# Substitutions in a nanobody modelled against acylphosphatase

The starting design is a 115-residue nanobody that sits against the β-sheet and C-terminal tail of its target, acylphosphatase, using its CDRs and part of its framework.

Target sequence: MMDMARAHVFISGRVQGVNFRASARNYAREVGVSGWVRNLEDGRVEAVFEGERSAVQKMVSWCYSGPSHARVEAVDVRWEKPTGEERGFSIIW

Starting nanobody: QLQLVESGGGLVQAGGSMRLSCAASRNIASFEVGWHRQAPGKQRELVAKIKGTSTYYADSVKGRFTISRDNTKNTVYLQMNSLKVEDTAVYYCAALNFRSARLYWGQGTQVTVSS

Predicted starting complex, target first:
Amino acid sequence: MMDMARAHVFISGRVQGVNFRASARNYAREVGVSGWVRNLEDGRVEAVFEGERSAVQKMVSWCYSGPSHARVEAVDVRWEKPTGEERGFSIIW
Amino acid sequence: QLQLVESGGGLVQAGGSMRLSCAASRNIASFEVGWHRQAPGKQRELVAKIKGTSTYYADSVKGRFTISRDNTKNTVYLQMNSLKVEDTAVYYCAALNFRSARLYWGQGTQVTVSS
Repeated sequence: MMDMARAHVFISGRVQGVNFRASARNYAREVGVSGWVRNLEDGRVEAVFEGERSAVQKMVSWCYSGPSHARVEAVDVRWEKPTGEERGFSIIW
Repeated sequence: QLQLVESGGGLVQAGGSMRLSCAASRNIASFEVGWHRQAPGKQRELVAKIKGTSTYYADSVKGRFTISRDNTKNTVYLQMNSLKVEDTAVYYCAALNFRSARLYWGQGTQVTVSS
């Protein structure tokens, strides 16, 4: 049985309007991570990543850089108990 | 757990109206609810969302679509007016619990707009 992990992240900086959510979805699908990503009204990006622990760790590491036009200033990572309920990876709003 | 069931889809002529419903299995006051759609060969896109009384609409539907909620019926509605052929898609309801960050999706309901 694979070791599952769930990370709930908040990403600050110049992270909206720079293709962050679409890039996150593409990378999550590449590494096999389920969850979602959205823009917050305060300018941050919020996401949940769930899957095999090493894949989730890659996803979290990617968030510190993001896509080429992003400038990530902070990543707040909250590790949570996996739910087993995330299906695919979605941009939700 | 939260279950979401969409209904109200079907066939409608261009220029017509249709109302979609998203019935939730329990109280949704602590949820932000959105409608998404996916046309054949396209990615799923946000159409409208509601949190409390605050609403948001994609530019492609502003002025034509209205999202609303009835907490006594645990239901969120999407009123779609002045429908266009390009509105043809499967429409999905999504609910995000803003305390637990858990996301729930419905099964989708087909909307087909004929010219």

All structures and binding effects here are computed, so they are plausible estimates rather than measurements. Numbering is sequential along each chain and follows no antibody scheme.

The target's last residue, Trp93, lies among the nanobody's Glu32, His36, Leu46, Lys49 and Leu96. Glu32 also forms a salt bridge with target Arg38, and His36 hydrogen-bonds to the backbone of target Ile92. In CDR3, Leu96 and Leu103 cover target Trp36 and Ile92, the Ala101 backbone hydrogen-bonds to target Arg6 and Trp36, and Arg102 pairs with target Glu85. Framework Gln43 reaches Arg25 on a target helix.

Each mutant is built on, and compared with, the best design so far, called the reference.

## L96W

Tryptophan at CDR3 position 96 gives much lower predicted affinity. The original leucine lies against target Trp36, Arg38, Ile92 and Trp93, where the sheet meets the tail. The mutant cannot be placed reliably, so its contacts are unknown, but an indole probably fits this space poorly.

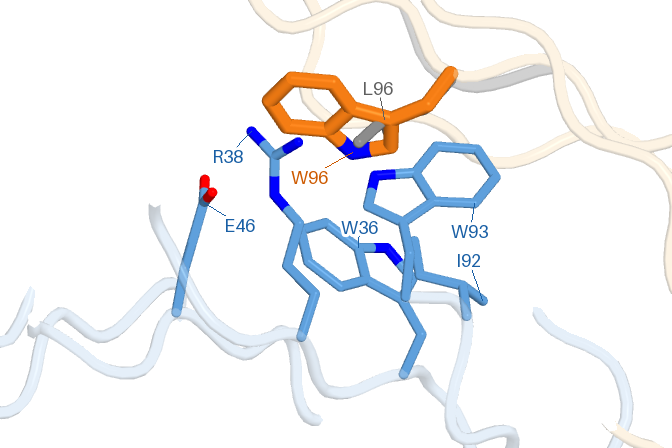
L96W laid onto the reference pose, with the old side chain gray, the new one orange, and target Trp36, Arg38, Ile92 and Trp93 blue. Throughout, dashed lines are the polar contacts of just the one model drawn; the text follows the consensus of the predictions, so the two can differ.

## L96F

Phenylalanine here is also predicted to destabilize the complex greatly, and no dependable binding mode emerges. It preserves leucine's hydrophobicity, which suggests that the patch around target Trp36 and Trp93 is sensitive to shape as well.

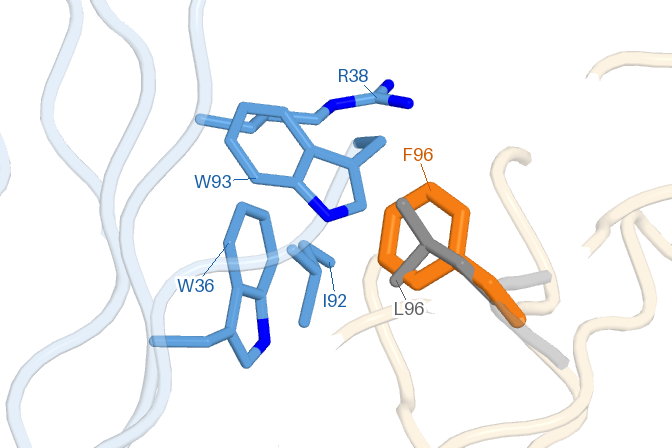
L96F with target Trp36, Arg38, Ile92 and Trp93.

## L103D

With aspartate at CDR3 position 103, predicted affinity falls sharply. Leu103 rests on target Trp36 and Ile92, whereas the mutant has no well-defined placement. A short carboxylate would cover less of this nonpolar surface and be costly to strip of water.

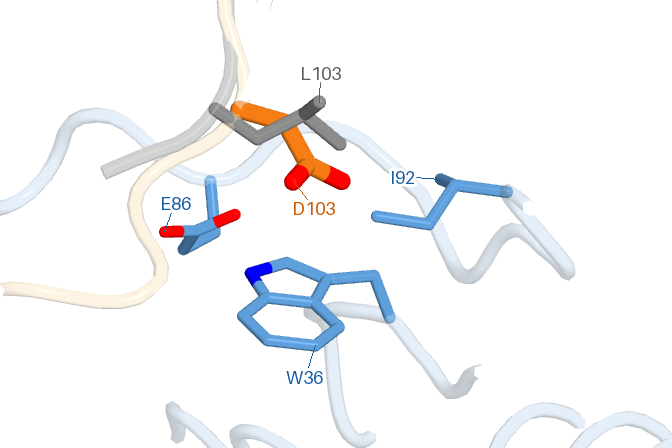
L103D laid onto the reference pose, beside target Trp36, Glu86 and Ile92.

## R102Q

Replacing the nanobody's Arg102 with glutamine makes predicted affinity much lower. The arginine lies along Thr83 and forms a salt bridge with Glu85, both in a target loop. Neutral glutamine cannot supply that charge pair, which may be why the mutant's docking is uncertain.

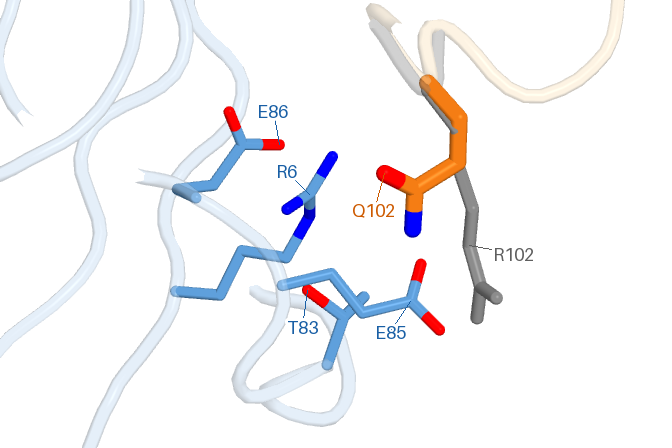
R102Q laid onto the reference pose, near target Arg6, Thr83, Glu85 and Glu86.

## E32Y

In CDR1, E32Y is predicted to destabilize the complex. Glu32 pairs with target Arg38 and both touches and hydrogen-bonds to target Trp93. Tyrosine offers a ring and a hydroxyl but no charge, so the lost salt bridge is a likely cost, though the new contacts cannot be read reliably.

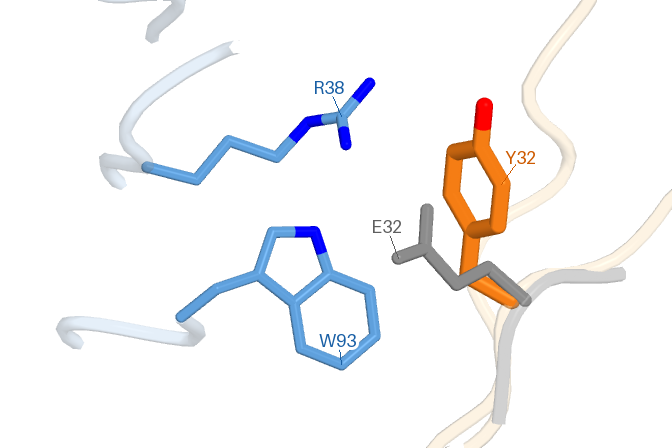
E32Y beside target Arg38 and Trp93.

## G34D

Predicted affinity is far lower when aspartate replaces Gly34 in CDR1. The glycine only grazes target Trp93, and the mutant finds no convincing placement. Having no side chain here may be what leaves room for the target's indole.

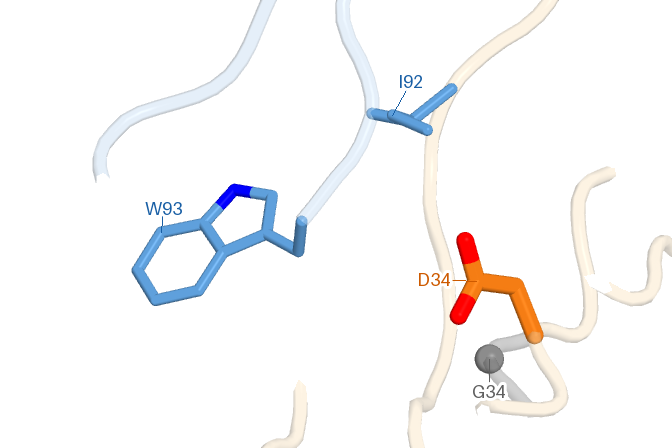
G34D with target Ile92 and Trp93.

## L96M

Methionine at nanobody position 96 lowers predicted affinity, though less severely than the aromatic substitutions. Its arrangement on the target is unresolved. Although similar in volume, an unbranched, flexible chain may not reproduce leucine's fit between target Trp36 and Trp93.

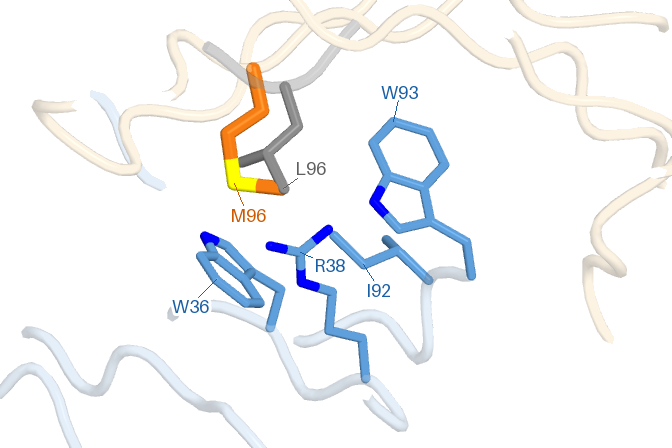
L96M among target Trp36, Arg38, Ile92 and Trp93.

## E32S

Shortening the nanobody's Glu32 to serine gives lower predicted affinity and leaves the binding mode in doubt. Serine is neutral and probably too short to bridge target Arg38 and Trp93. Since a small and a large replacement both lose ground, glutamate's charge and reach seem to matter.

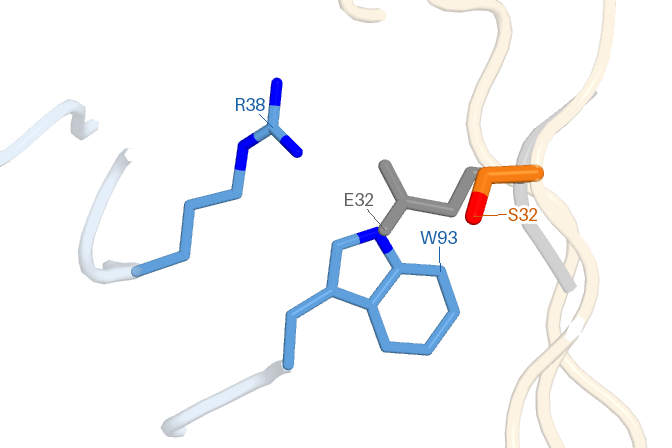
E32S next to target Arg38 and Trp93.

## L103I

The L103I substitution is predicted to destabilize the complex. Isoleucine merely moves leucine's branch point toward the backbone, yet the nanobody no longer docks with any certainty. The contact with target Trp36 and Ile92 apparently depends on the side chain's exact shape.

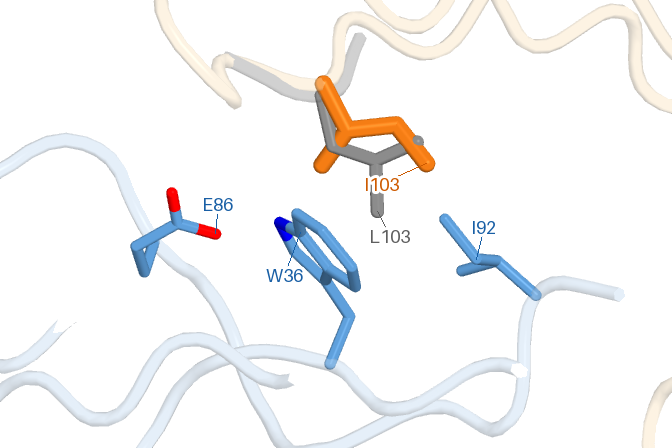
L103I with target Trp36, Glu86 and Ile92.

## L96H

Histidine in place of the nanobody's Leu96 brings a large drop in predicted affinity. There is no trustworthy geometry to inspect, but a flat, polar imidazole seems a poor substitute for an aliphatic group lying against target Trp36, Ile92 and Trp93.

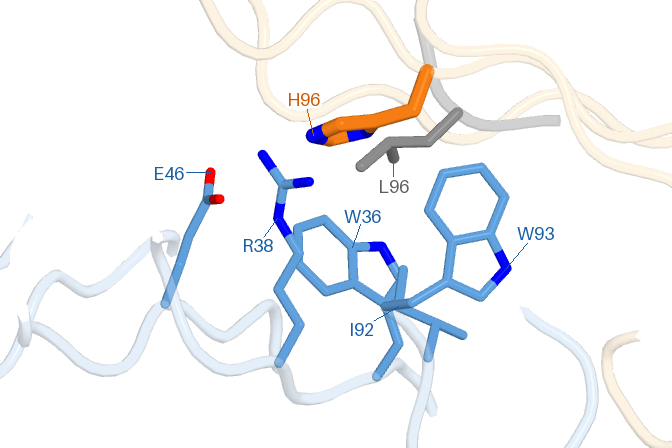
L96H amid target Trp36, Arg38, Glu46, Ile92 and Trp93.

## N97D

In CDR3, N97D is predicted to destabilize the complex strongly. Asn97 has no consistent contact with the target, and the mutant's placement is uncertain, so contacts do not explain the result. An effect on the loop's own conformation is one possibility.

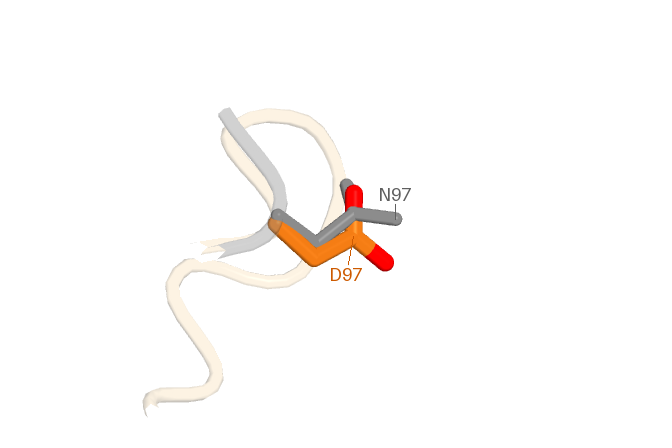
N97D laid onto the reference pose, with no target residue close enough to draw.

## L103Y

Tyrosine at nanobody position 103 leaves predicted affinity much lower. No clear arrangement replaces leucine's contact with target Trp36 and Ile92. A nearby tryptophan might seem to invite ring stacking, but the longer, rigid phenol probably cannot sit where leucine does.

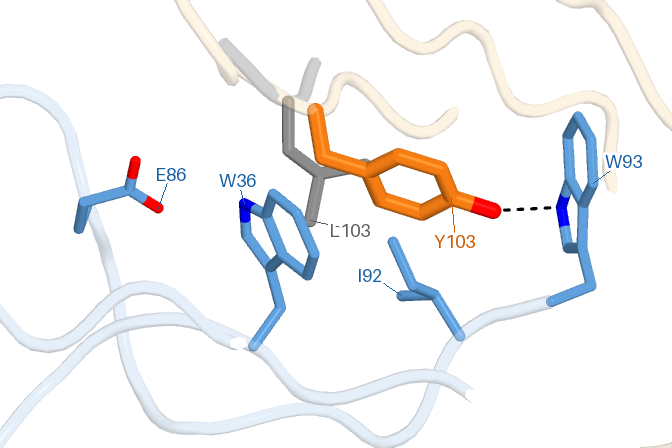
L103Y beside target Trp36, Glu86, Ile92 and Trp93.

## K49F

Phenylalanine at CDR2 position 49 gives higher predicted affinity, and this mutant becomes the reference. Like the lysine before it, Phe49 lies against target Trp93, and the nanobody's Ala94 now meets that indole too. Exchanging a flexible, charged chain for a nonpolar ring plausibly gives the tryptophan a firmer, less polar pocket.

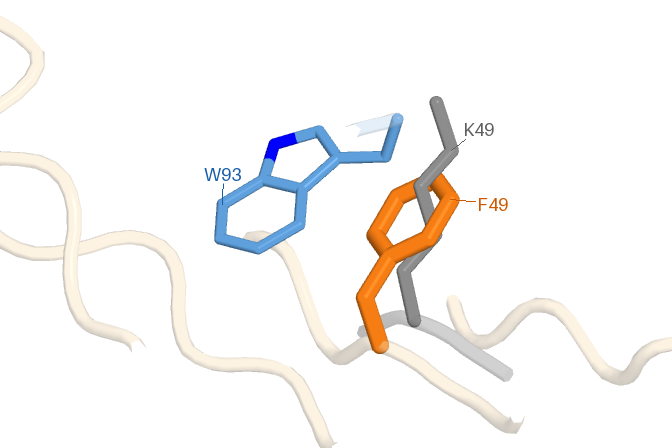
K49F next to target Trp93.

## E32Y on the K49F background

With Phe49 in place, E32Y makes predicted affinity much lower than that of the reference. The glutamate that links target Arg38 and Trp93 is gone, and docking is again unreliable. The revised pocket does not appear to make this polar anchor dispensable.

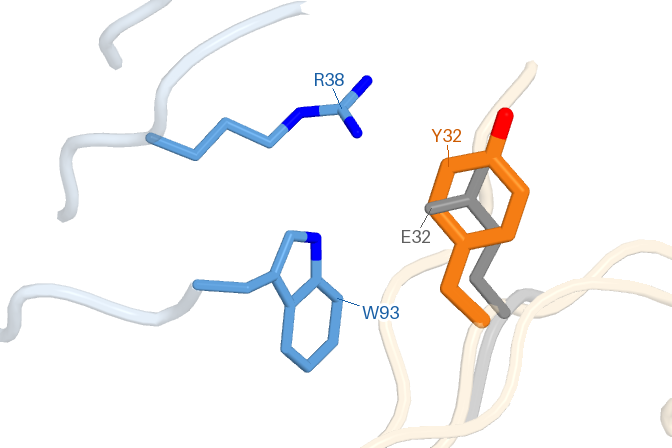
E32Y with target Arg38 and Trp93.

## S100D on the K49F background

In CDR3, S100D is predicted to stabilize the complex, so the reference now carries both K49F and S100D. Ser100 has no persistent target contact, while Asp100 just brushes target Arg6 and Glu80. Elsewhere, the nanobody's Gln43 gains a hydrogen bond to target Arg29, and its His36 loses the one to the target's Ile92 backbone.

Attraction to Arg6 could contribute, but no salt bridge appears and Glu80 carries the same charge as the aspartate. The contacts leave the cause of the gain unclear.

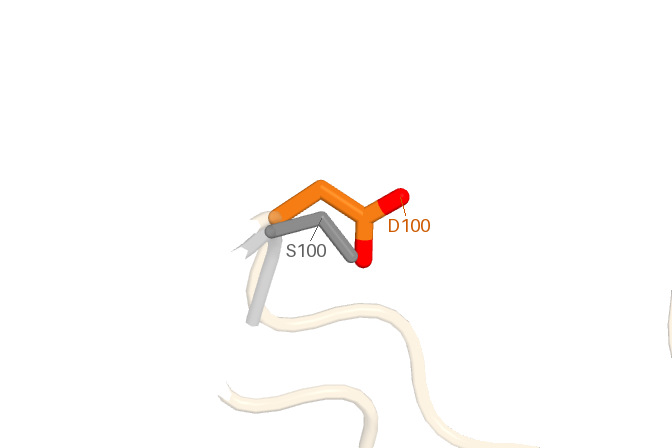
S100D, with no target residue near enough to be drawn.

## L103W on the K49F/S100D background

Predicted affinity drops steeply with tryptophan at nanobody position 103. Leucine's contact with target Trp36 and Ile92 gives way to an ill-defined complex. Taken with aspartate, isoleucine and tyrosine, this suggests a site that needs both leucine's nonpolar character and its shape.

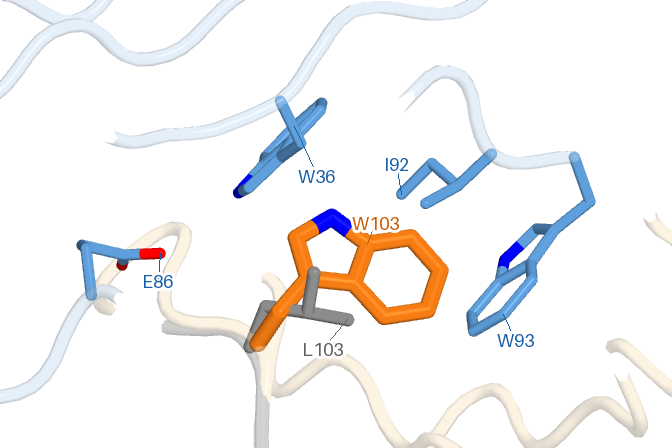
L103W laid onto the reference pose, near target Trp36, Glu86, Ile92 and Trp93.

## L96E on the K49F/S100D background

Glutamate at nanobody position 96 is predicted to destabilize the complex severely. In this reference, Leu96 contacts target Trp36 and Trp93; the mutant cannot be positioned with confidence. Any attraction to nearby target Arg38 is presumably outweighed by burying a carboxylate between the tryptophans.

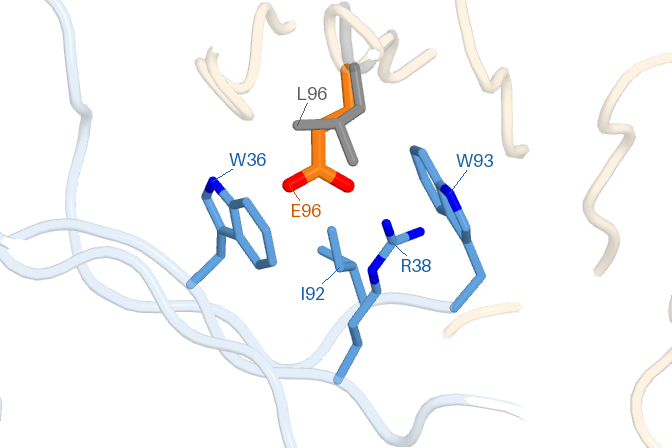
L96E laid onto the reference pose, among target Trp36, Arg38, Ile92 and Trp93.

## L96F on the K49F/S100D background

On this background, L96F lowers predicted affinity, and this time the complex can be interpreted. Phe96 keeps leucine's contacts with target Trp36 and Trp93 and adds Arg38 and Ile92. The nanobody's Lys51 also gains a salt bridge to target Glu41, and its Trp105 meets target Ser90.

However, nanobody Ala101 loses its backbone hydrogen bonds to target Arg6 and Trp36, along with its contact with His8. The larger ring may lift that part of CDR3 off the sheet, at a cost the new contacts do not repay.

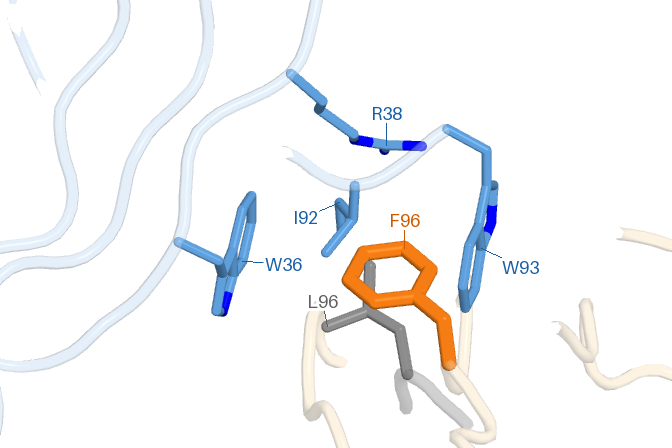
L96F beside target Trp36, Arg38, Ile92 and Trp93.

## A101L on the K49F/S100D background

Leucine at CDR3 position 101 gives much lower predicted affinity. It retains alanine's backbone hydrogen bonds to target Arg6 and Trp36 and still lies against His8 and Trp36, while the nanobody's Gln43 loses its hydrogen bond to target Arg29. That hardly explains so large a drop, although extra bulk against the sheet could strain the fit.

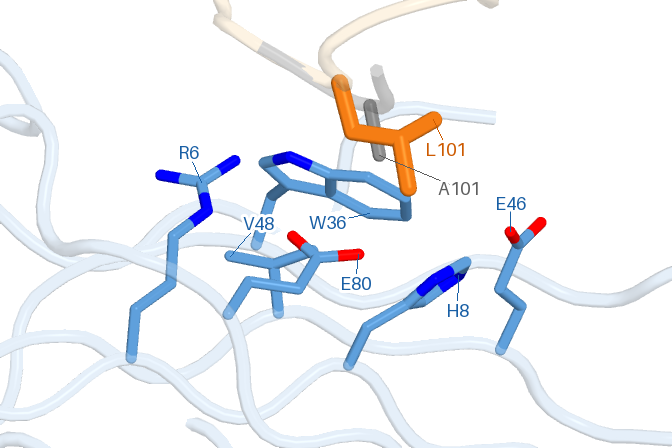
A101L with target Arg6, His8, Trp36, Glu46, Val48 and Glu80.

## K49F and S100D together

The best design overall carries K49F and S100D. Its predicted affinity is much higher than that of the starting nanobody, and its interface is modelled with moderate confidence.

Final nanobody: QLQLVESGGGLVQAGGSMRLSCAASRNIASFEVGWHRQAPGKQRELVAFIKGTSTYYADSVKGRFTISRDNTKNTVYLQMNSLKVEDTAVYYCAALNFRDARLYWGQGTQVTVSS

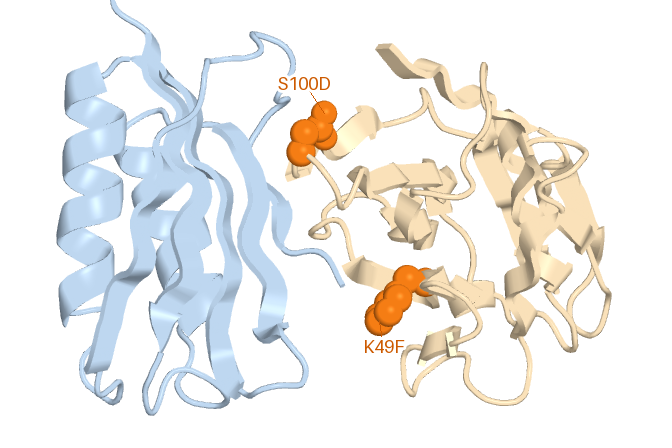
The whole final complex, with the target pale blue, the nanobody pale orange, and the Phe49 and Asp100 side chains as orange spheres.

## What this target wants from a binder

The predictions favor a largely nonpolar pocket for target Trp93, built here from the nanobody's Leu46, Phe49, Ala94 and Leu96, with phenylalanine preferred over lysine at 49 and glycine over aspartate at neighboring 34. Over target Trp36 and the adjoining tail, they favor leucine at both 96 and 103, ahead of every alternative tried, even methionine at 96 and isoleucine at 103.

Around that core, they favor complementary charges: nanobody Glu32 facing target Arg38, and Arg102 facing target Glu85. In CDR3, they prefer a small residue at 101, with its backbone bonded to target Arg6 and Trp36, and aspartate over serine at 100, for less certain reasons.

The changes to avoid, by these predictions, are rings or charges at nanobody positions 96 and 103, neutral replacements for the salt-bridging residues, extra bulk at 101, and aspartate at 34 or 97, even though those last positions make little or no direct contact with the target.